# Exploring a minibinder against a bacterial ester cyclase

The target is a bacterial ester cyclase.

Target sequence: MGGAVSDQDPKNVVRQLIDEVMNRGNLSVLEDLYSPRLAPAAHRWVEPFLASFTDVRMRIVELVAEGETVVGRFACSGTHTGTWLGHPATGRRFTDVAEVYFFRVVDGRIVRAWGLEDTADRVRQLGLHRT

Starting binder: MDEEEEEDLEFLLKFEDNEEGFAKVLAKYGDPEDAEWILKTFKKFKPRLIKWFKENPSILKSIVELLKKQ

Folding the sequences together gives this model.
């Protein structure tokens, strides 16, 4: 069981996260892309999102990197097919909701991650209201 | 950008000058080690991040709300 199973280029680790996990739903790949310490948190972030939305398409708008740090701009689309923020599925699709994420990548694995999503835009596009 | 969004961006830029206060605000909502790393990353990539925020200003609400709670 090797420790360095990913391309050591930090941007490629992020590309694999987008392509394999977010766009294809291959959740087991999280164990390859994240440090053992952070992988459980990664599952807690990703699994509810993919339970709420199907046909997720996350597009990389731009990736920049310096040393071990990668900062990415993404545009996310998906169909609202499960409960999200307490709202039952609407069947509506959101498109190109902006996301910005920071990653620190060490030895081919993400060891820190933080980010922002335009949740207000996603709520607006899905027509969600207070009940 | 509308007026509120411009105010959010201006708030973020002004607050950055208080590096110690910035880190303390982020530490309230996460691991203190992550807060310092988040701030350093923001500073390192600032010109690019500001460009992205100006192009999608509604994304600012998340970070500005965190900072305003100080």
């Amino acid at each position: 069981m090797g420790g360095a199973v990913s391309d050591q280029d930090p941007k490629n680790v992020v590309r694999q996260l987008i392509d394999e996990v977010m766009n294809r739903g291959n959740l087991s790949v999280l164990e390859d892309l994240y440090s053992p310490r952070l992988a459980p948190a990664a599952h807690r972030w990703v699994e509810p999102f993919l339970a709420s939305f199907t046909d997720v398409r996350m597009r990389i708008v731009e990736l920049v990197a310096e040393g071990e740090t990668v900062v990415g701009r993404f545009a996310c689309s998906g169909t609202h097919t499960g409960t999200w923020l307490g709202h039952p599925a609407t069947g509506r699709r959101f498109t190109d909701v902006a996301e910005v994420y920071f990653f620190r990548v060490v030895d081919g694995r993400i060891v820190r991650a933080w980010g922002l999503e335009d949740t207000a835009d996603r709520v607006r596009q899905l027509g969600l209201h207070r009940t | 950008m509308d007026e509120e969004e411009e105010e959010d961006l201006e708030f973020l830029l002004k607050f950055e000058d208080n590096e110690e206060g910035f880190a303390k605000v982020l530490a309230k909502y996460g691991d203190p080690e992550d807060a310092e790393w988040i701030l350093k990353t923001f500073k390192k990539f600032k010109p690019r991040l500001i460009k992205w925020f100006k192009e999608n200003p509604s994304i600012l609400k998340s970070i500005v709300e965190l900072l305003k709670k100080q």

All structures and binding outcomes here come from prediction, and none from measurement.

## W37Q, R48N, W52N and E55R

The starting binder is the first parent, the running best against which a design is judged. Its W37 lies against target F102–R104, R112 and A113. Binder W52 hydrogen-bonds to target E62 and covers V71–R73 and V100, while binder R48 and E55 form salt bridges with target E62 and R73.

The design comes out far behind in the prediction. The binder docks differently, with Q37 at target W114, N48 at target E66, N52 only grazing the surface and R55 free. Losing two large rings and two charge pairs probably undoes the original fit.

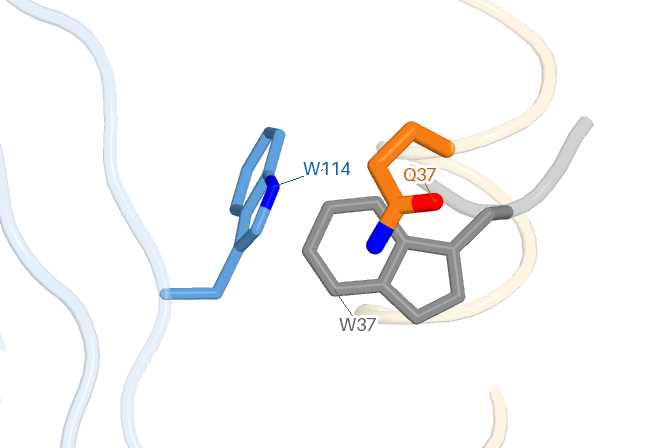
W37Q near target W114, with the old binder overlaid on the new pose (old side chain gray, new orange, target residues blue). Dashes in these pictures mark polar contacts in a single prediction; the text follows the consensus of the predictions, so the two can differ.

## F45W, I59Y, S62M and I63Y

Binder F45 covers target V64–E66, T69 and V71, and I59 nestles against target A98–V100 and L116–D118. Binder S62 brushes target E117, and I63 meets target W114 and L116.

This is a much poorer predicted binder. W45 reaches target F102 and M62 rests on target E117 and D118, but Y63 loses target W114 and Y59 only skims target A98 and E99. The larger side chains may keep helix 4 from seating.

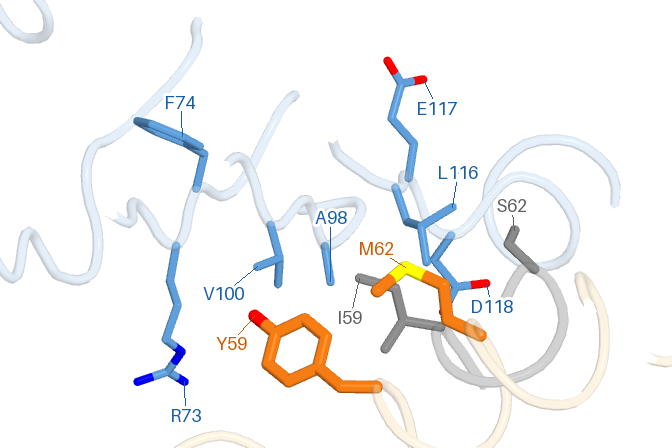
I59Y and S62M beside target A98, V100 and L116–D118.

## T41W and S62H

Binder T41 sits against target T69 and F102, while S62 has only a glancing contact with target E117.

The prediction puts this design far behind the parent and cannot place it reliably. Tryptophan may be too large for the threonine's space, though the histidine could also contribute.

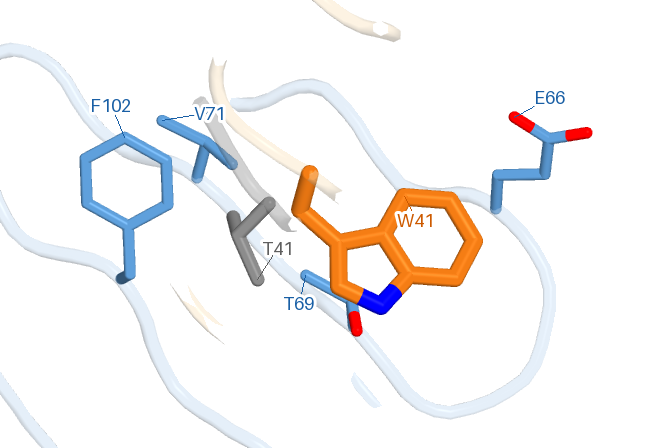
T41W among target E66, T69, V71 and F102.

## D34W, F45M, W52K and I63W

Binder D34 pairs with target R112. The binder's F45 and W52 both touch target V71 and nearby strand residues, and its I63 meets target W114 and L116.

Predicted binding is far poorer, and no dependable docking emerges. Replacing two rings with flexible chains is a plausible cause, especially as K52 would bring a positive charge near target R73.

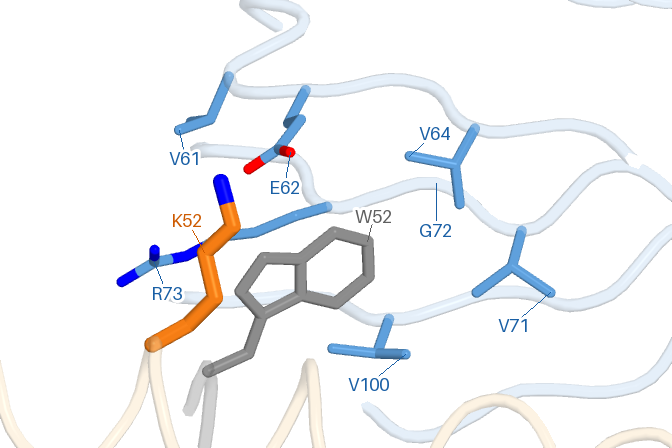
W52K overlaid on the parent's pose, near target E62, V71, R73 and V100.

## I59L and S62N

Binder I59 spans target A98–V100 and L116–D118, with S62 at the fringe by target E117.

The design comes out about level in the prediction, so the parent stays. L59 holds target V100 and L116–D118, N62 makes no lasting contact, and binder E33 loses its salt bridge to target R112. Leucine seems a workable substitute, being similar in size and equally nonpolar.

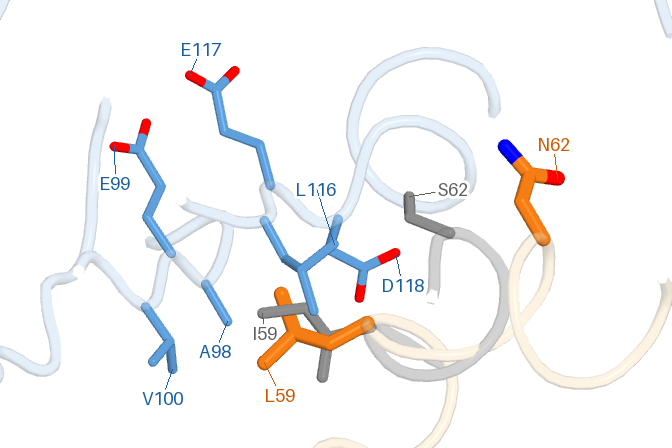
I59L and S62N beside target A98–V100 and L116–D118.

## S58Y and I59H

Binder S58 hydrogen-bonds to target D118, and its neighbor I59 covers the patch around target V100 and L116.

This pair falls far behind in the prediction, leaving the binder's placement uncertain. Tyrosine probably cannot reproduce serine's short hydrogen bond, and polar histidine may suit that nonpolar patch poorly.

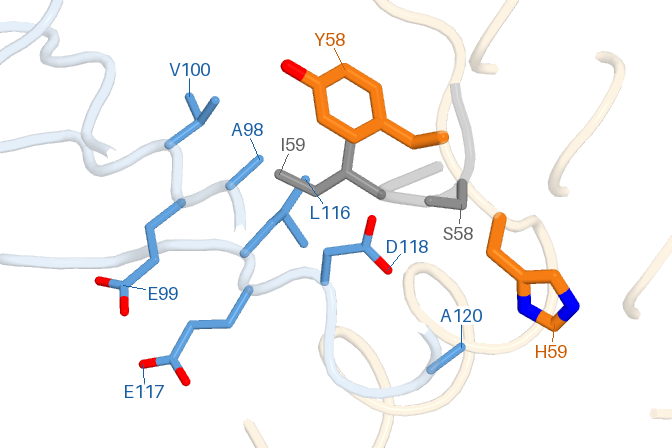
I59H and S58Y overlaid on the parent's pose, near target V100, L116 and D118.

## E33Q, D34Y, I59A and S62H

Binder E33 and D34 both form salt bridges to target R112, with E33 adding a backbone hydrogen bond. Binder I59 lies over target V100 and L116, and S62 brushes target E117.

The result is a far poorer predicted binder with no trustworthy pose. Both ends of the interface probably suffer, since target R112 loses its acidic partners and alanine fills little of isoleucine's space.

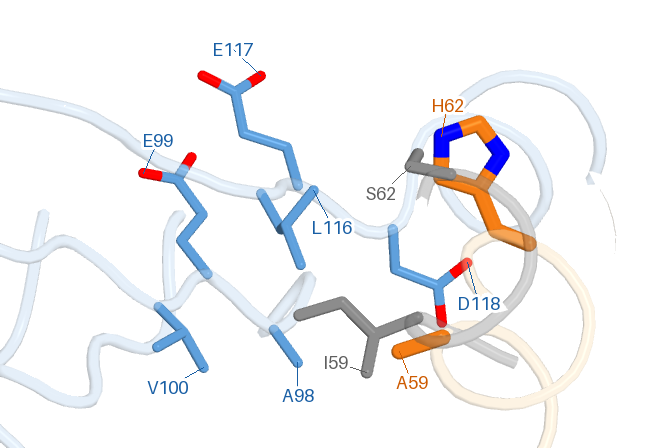
I59A and S62H near target A98–V100 and L116–D118.

## L12F and I59L

Binder L12, in helix 1, has no consistent contact with the target. I59 touches target A98–V100 and L116–D118.

The design comes out ahead in the prediction and becomes the parent. L59 contacts target A98, E117 and D118, with a backbone hydrogen bond to the last. Binder L26 gains a backbone hydrogen bond to target W114 and F42 reaches target F102, although E33 loses its bonds to target R112. F12 stays off the target. Since I59L with S62N was level, F12 may help by adjusting how the binder's helices pack, but it is never tested alone.

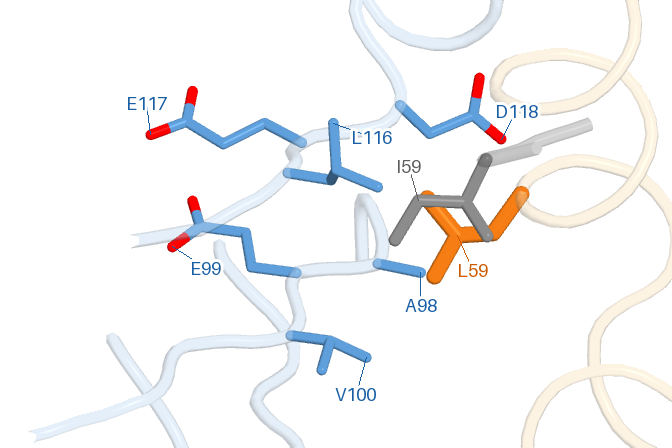
I59L against target A98–V100 and L116–D118.

## L26E, K44I, R48M and W52H

Binder L26 rests against target W114, and K44 against target E66. Binder R48 and W52 both bond to target E62, and the tryptophan also covers target V71–R73 and V100.

Against the new parent, predicted binding is much poorer, and the complex is unresolved. Likely costs include the lost salt bridge, the smaller ring at 52 and a charge placed against target W114.

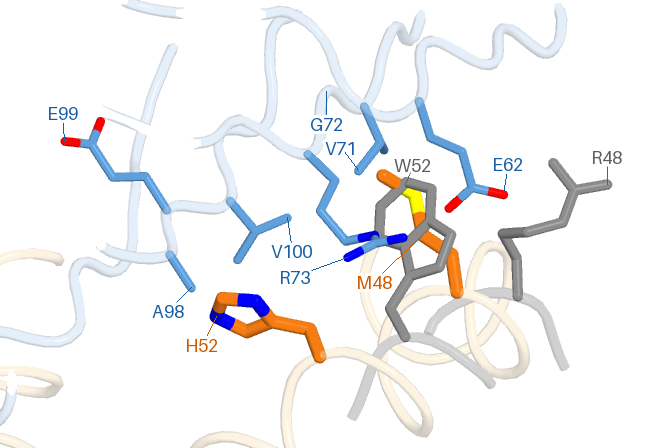
W52H and R48M near target E62, V71, R73 and V100.

## E16L, L26I, K46L and I63F

Binder E16 and K46 make no persistent target contact. L26 touches target W114 and shares a backbone hydrogen bond with it, while I63 now touches only target L116.

This is a better predicted binder, and all four changes carry forward. F63 spans target W114 and L116, and I26 still touches W114 without the hydrogen bond. Binder W37 gains a hydrogen bond to target T69, and binder E33 and F53 regain target R112 and L116, respectively. The phenyl ring plausibly covers this nonpolar patch better, though the new leucines may also steady the fold.

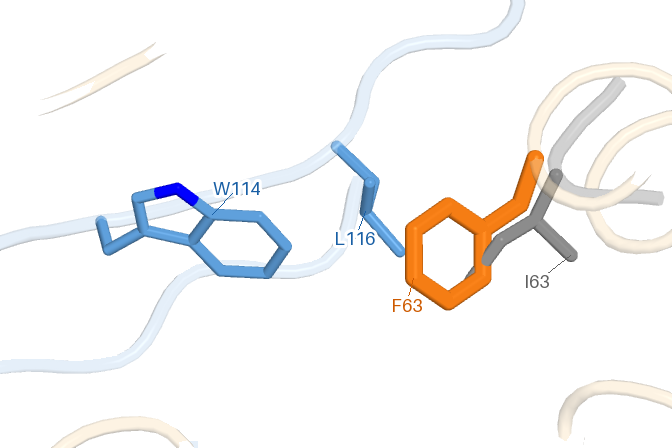
I63F beside target W114 and L116.

## I26V, D34M, F42I and R48D

Binder I26 touches target W114, and F42 touches target F102 and W114. Binder D34 and R48 form salt bridges with target R112 and E62.

The design comes out behind in the prediction. I42 keeps both partners, but V26 loses its contact and M34 merely grazes target R112–W114. D48 sets a negative charge beside target E62, which now pairs with binder K51. The disrupted charge pairs are a likely cost.

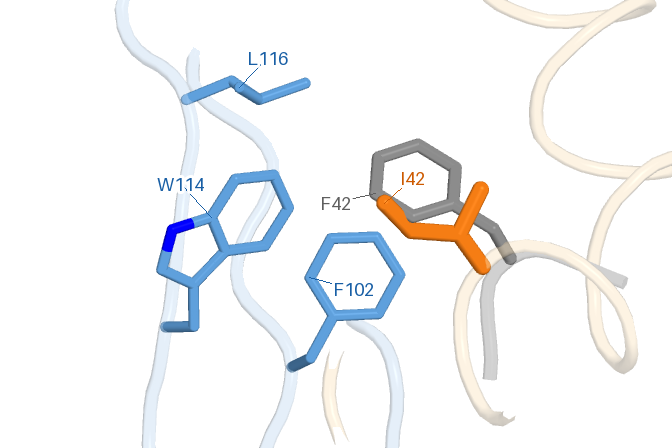
F42I near target F102, W114 and L116.

## I38M, F45W, E55L and F63E

Binder I38 meets target F102 and W114, and F45 covers target V64–E66, T69 and V71. Binder E55 pairs with target R73, and F63 spans target W114 and L116.

Together these give a far poorer predicted binder. M38 keeps its partners and W45 trades target A65 for F102, but L55 disengages and E63 loses target W114. A carboxylate on a nonpolar patch and the missing salt bridge probably both hurt.

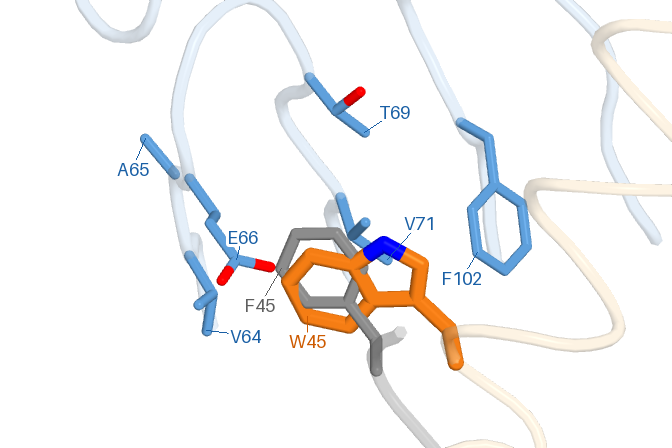
F45W among target V64–E66, T69, V71 and F102.

## K44R, R48W, E55Y and L59Y

Binder K44 leans on target E66, while R48 and E55 pair with target E62 and R73. L59 sits against target A98, V100 and L116–D118.

In the prediction, the design lands far behind. Yet R44 gains a salt bridge to target E66, W48 hydrogen-bonds to target E62 and packs widely, and Y59 bonds to the backbone of target L116. Y55 loses target R73 and binder W37 loses its bond to target T69, but the contacts do not readily explain so large a drop.

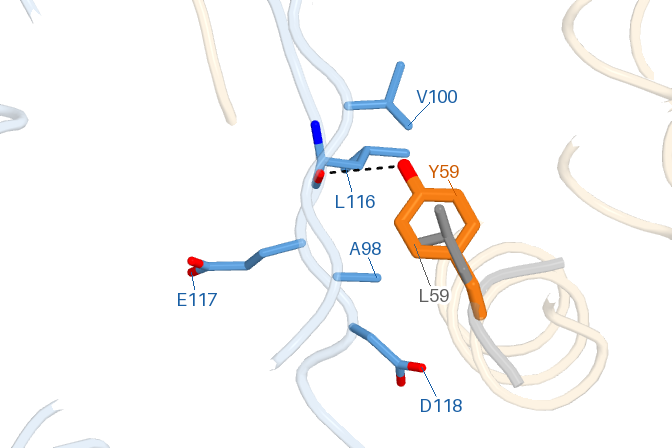
L59Y against target A98, V100 and L116–D118.

## W52Q and N56D

Binder W52 bonds to target E62 and lies across V71–R73 and V100. Binder N56 hydrogen-bonds to target R73 and touches A98.

The design trails far behind in the prediction, without a reliable binding mode. Glutamine can donate a hydrogen bond but cannot replace the broad indole surface. That seems the likelier loss, although N56D is not separated from it.

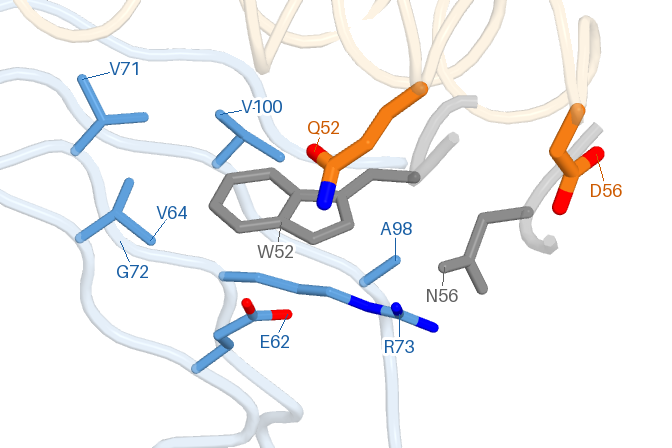
W52Q and N56D overlaid on the parent's pose, near target E62, V71, R73 and A98.

## E33P, L49R, N56I and S62V

Binder E33 has a backbone hydrogen bond to target R112, and L49 touches target F102. Binder N56 and S62 hydrogen-bond to target R73 and D118.

Predicted binding is far poorer, and the binder finds no convincing position. Arginine would bury a charge near target F102, proline may disturb the backbone, and the side chains at 56 and 62 can no longer hydrogen-bond. Any of these could contribute.

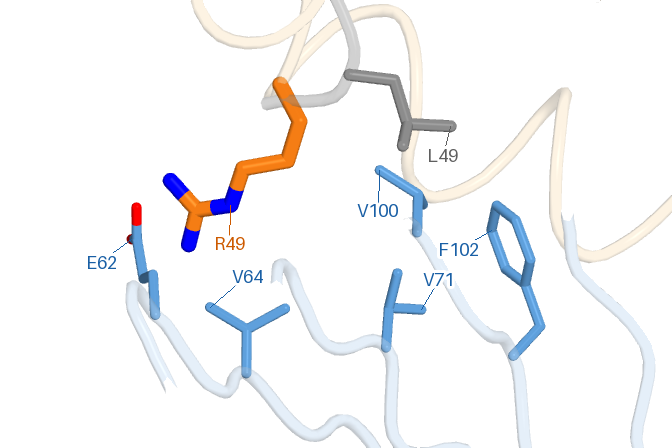
L49R near target V64, V71, V100 and F102.

## I26M and R48K

Binder I26 contacts target W114, and R48 lies along target V64 while pairing with target E62.

The prediction is essentially unchanged, and the parent is kept. M26 and K48 preserve those contacts, suggesting that nonpolar character and positive charge matter more here than exact shape. Binder W37 loses its hydrogen bond to target T69, so that bond appears dispensable.

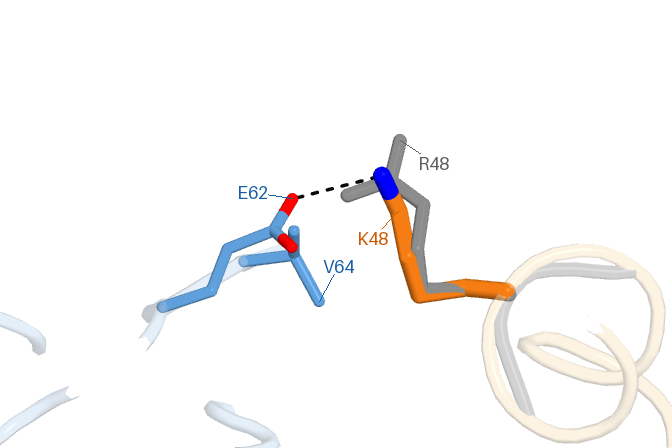
R48K beside target E62 and V64.

## G30M and F63L

Binder G30, in a loop, just reaches target W114, and F63 covers target W114 and L116.

This design is a much poorer predicted binder. M30 now rests on target W114, while L63 retains only target L116. The lost ring may matter, but so may the glycine, which allows loop conformations that methionine disfavors.

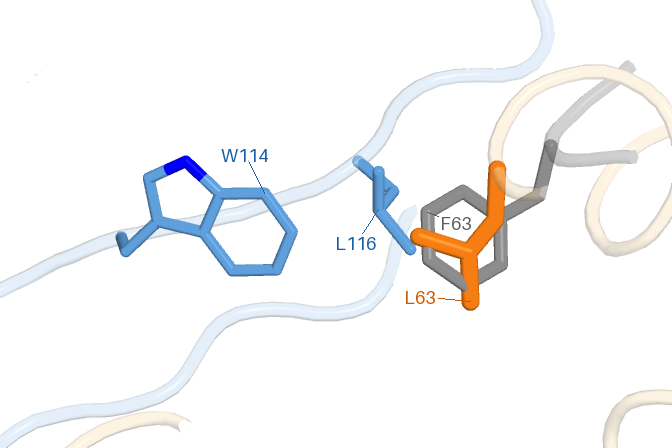
F63L beside target W114 and L116.

## K28R and E65K

Neither binder K28, in helix 2, nor E65, in helix 4, holds a regular contact with the target.

Design and parent finish about even in the prediction, and the changes are not kept. R28 and K65 also stay clear, which probably explains why even a charge reversal is tolerated.

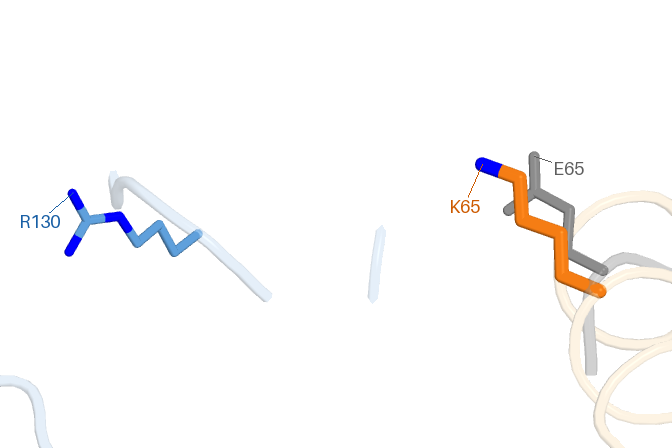
E65K with target R130.

## D34E, I38M, F45Y and E55V

Binder D34 and E55 pair with target R112 and R73. I38 meets target F102 and W114, and F45 covers target V64–E66, T69 and V71.

The design comes out far behind in the prediction. E34 keeps its salt bridge, but M38 loses target F102, Y45 keeps only target T69 and V71, and V55 scarcely reaches target R73. Thinner packing along helix 3 and the lost charge pair are the likely causes.

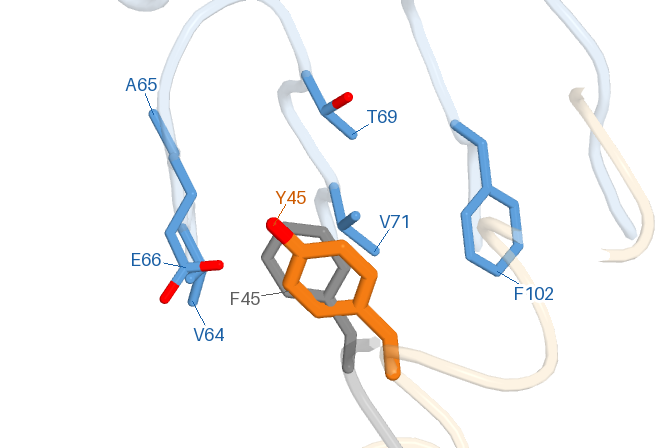
F45Y among target V64–E66, T69, V71 and F102.

## The resulting binder and what the target wants

The best design carries L12F, E16L, L26I, K46L, I59L and I63F. It is a far better predicted binder than the start, with a confidently modelled interface.

Final binder: MDEEEEEDLEFFLKFLDNEEGFAKVIAKYGDPEDAEWILKTFKKFLPRLIKWFKENPSLLKSFVELLKKQ

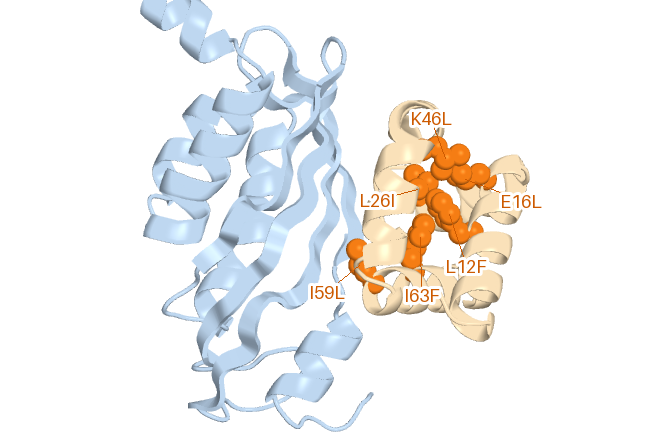
The whole final complex, with the target pale blue, the binder pale orange and side chains that differ from the start as orange spheres.

The predictions favor a nonpolar face, mainly on binder helices 3 and 4, laid across the target's strands. Binder W37, F45 and W52 appear to anchor it, on target F102–R104, V64–E66 and V71–R73, respectively. Binder I38, T41, F42 and L49 surround target F102. Position 59 suits leucine or isoleucine by target A98 and D118, position 63 suits phenylalanine across target W114 and L116, and position 26 accepts leucine, isoleucine or methionine against target W114.

Around that face, the predictions favor complementary polar groups on the binder: an acid at 34 for target R112, arginine or lysine at 48 for target E62, and glutamate at 55 for target R73. The best design also keeps small hydrogen-bonding residues, N56 for target R73 and S58 and S62 for target D118.

Because changes always come in groups, each preference is an inference. Still, the predictions argue against replacing the aromatic anchors, even F45 with another ring. They also disfavor putting large rings at binder positions 41 or 59, charging the nonpolar face, and removing the acid at 55.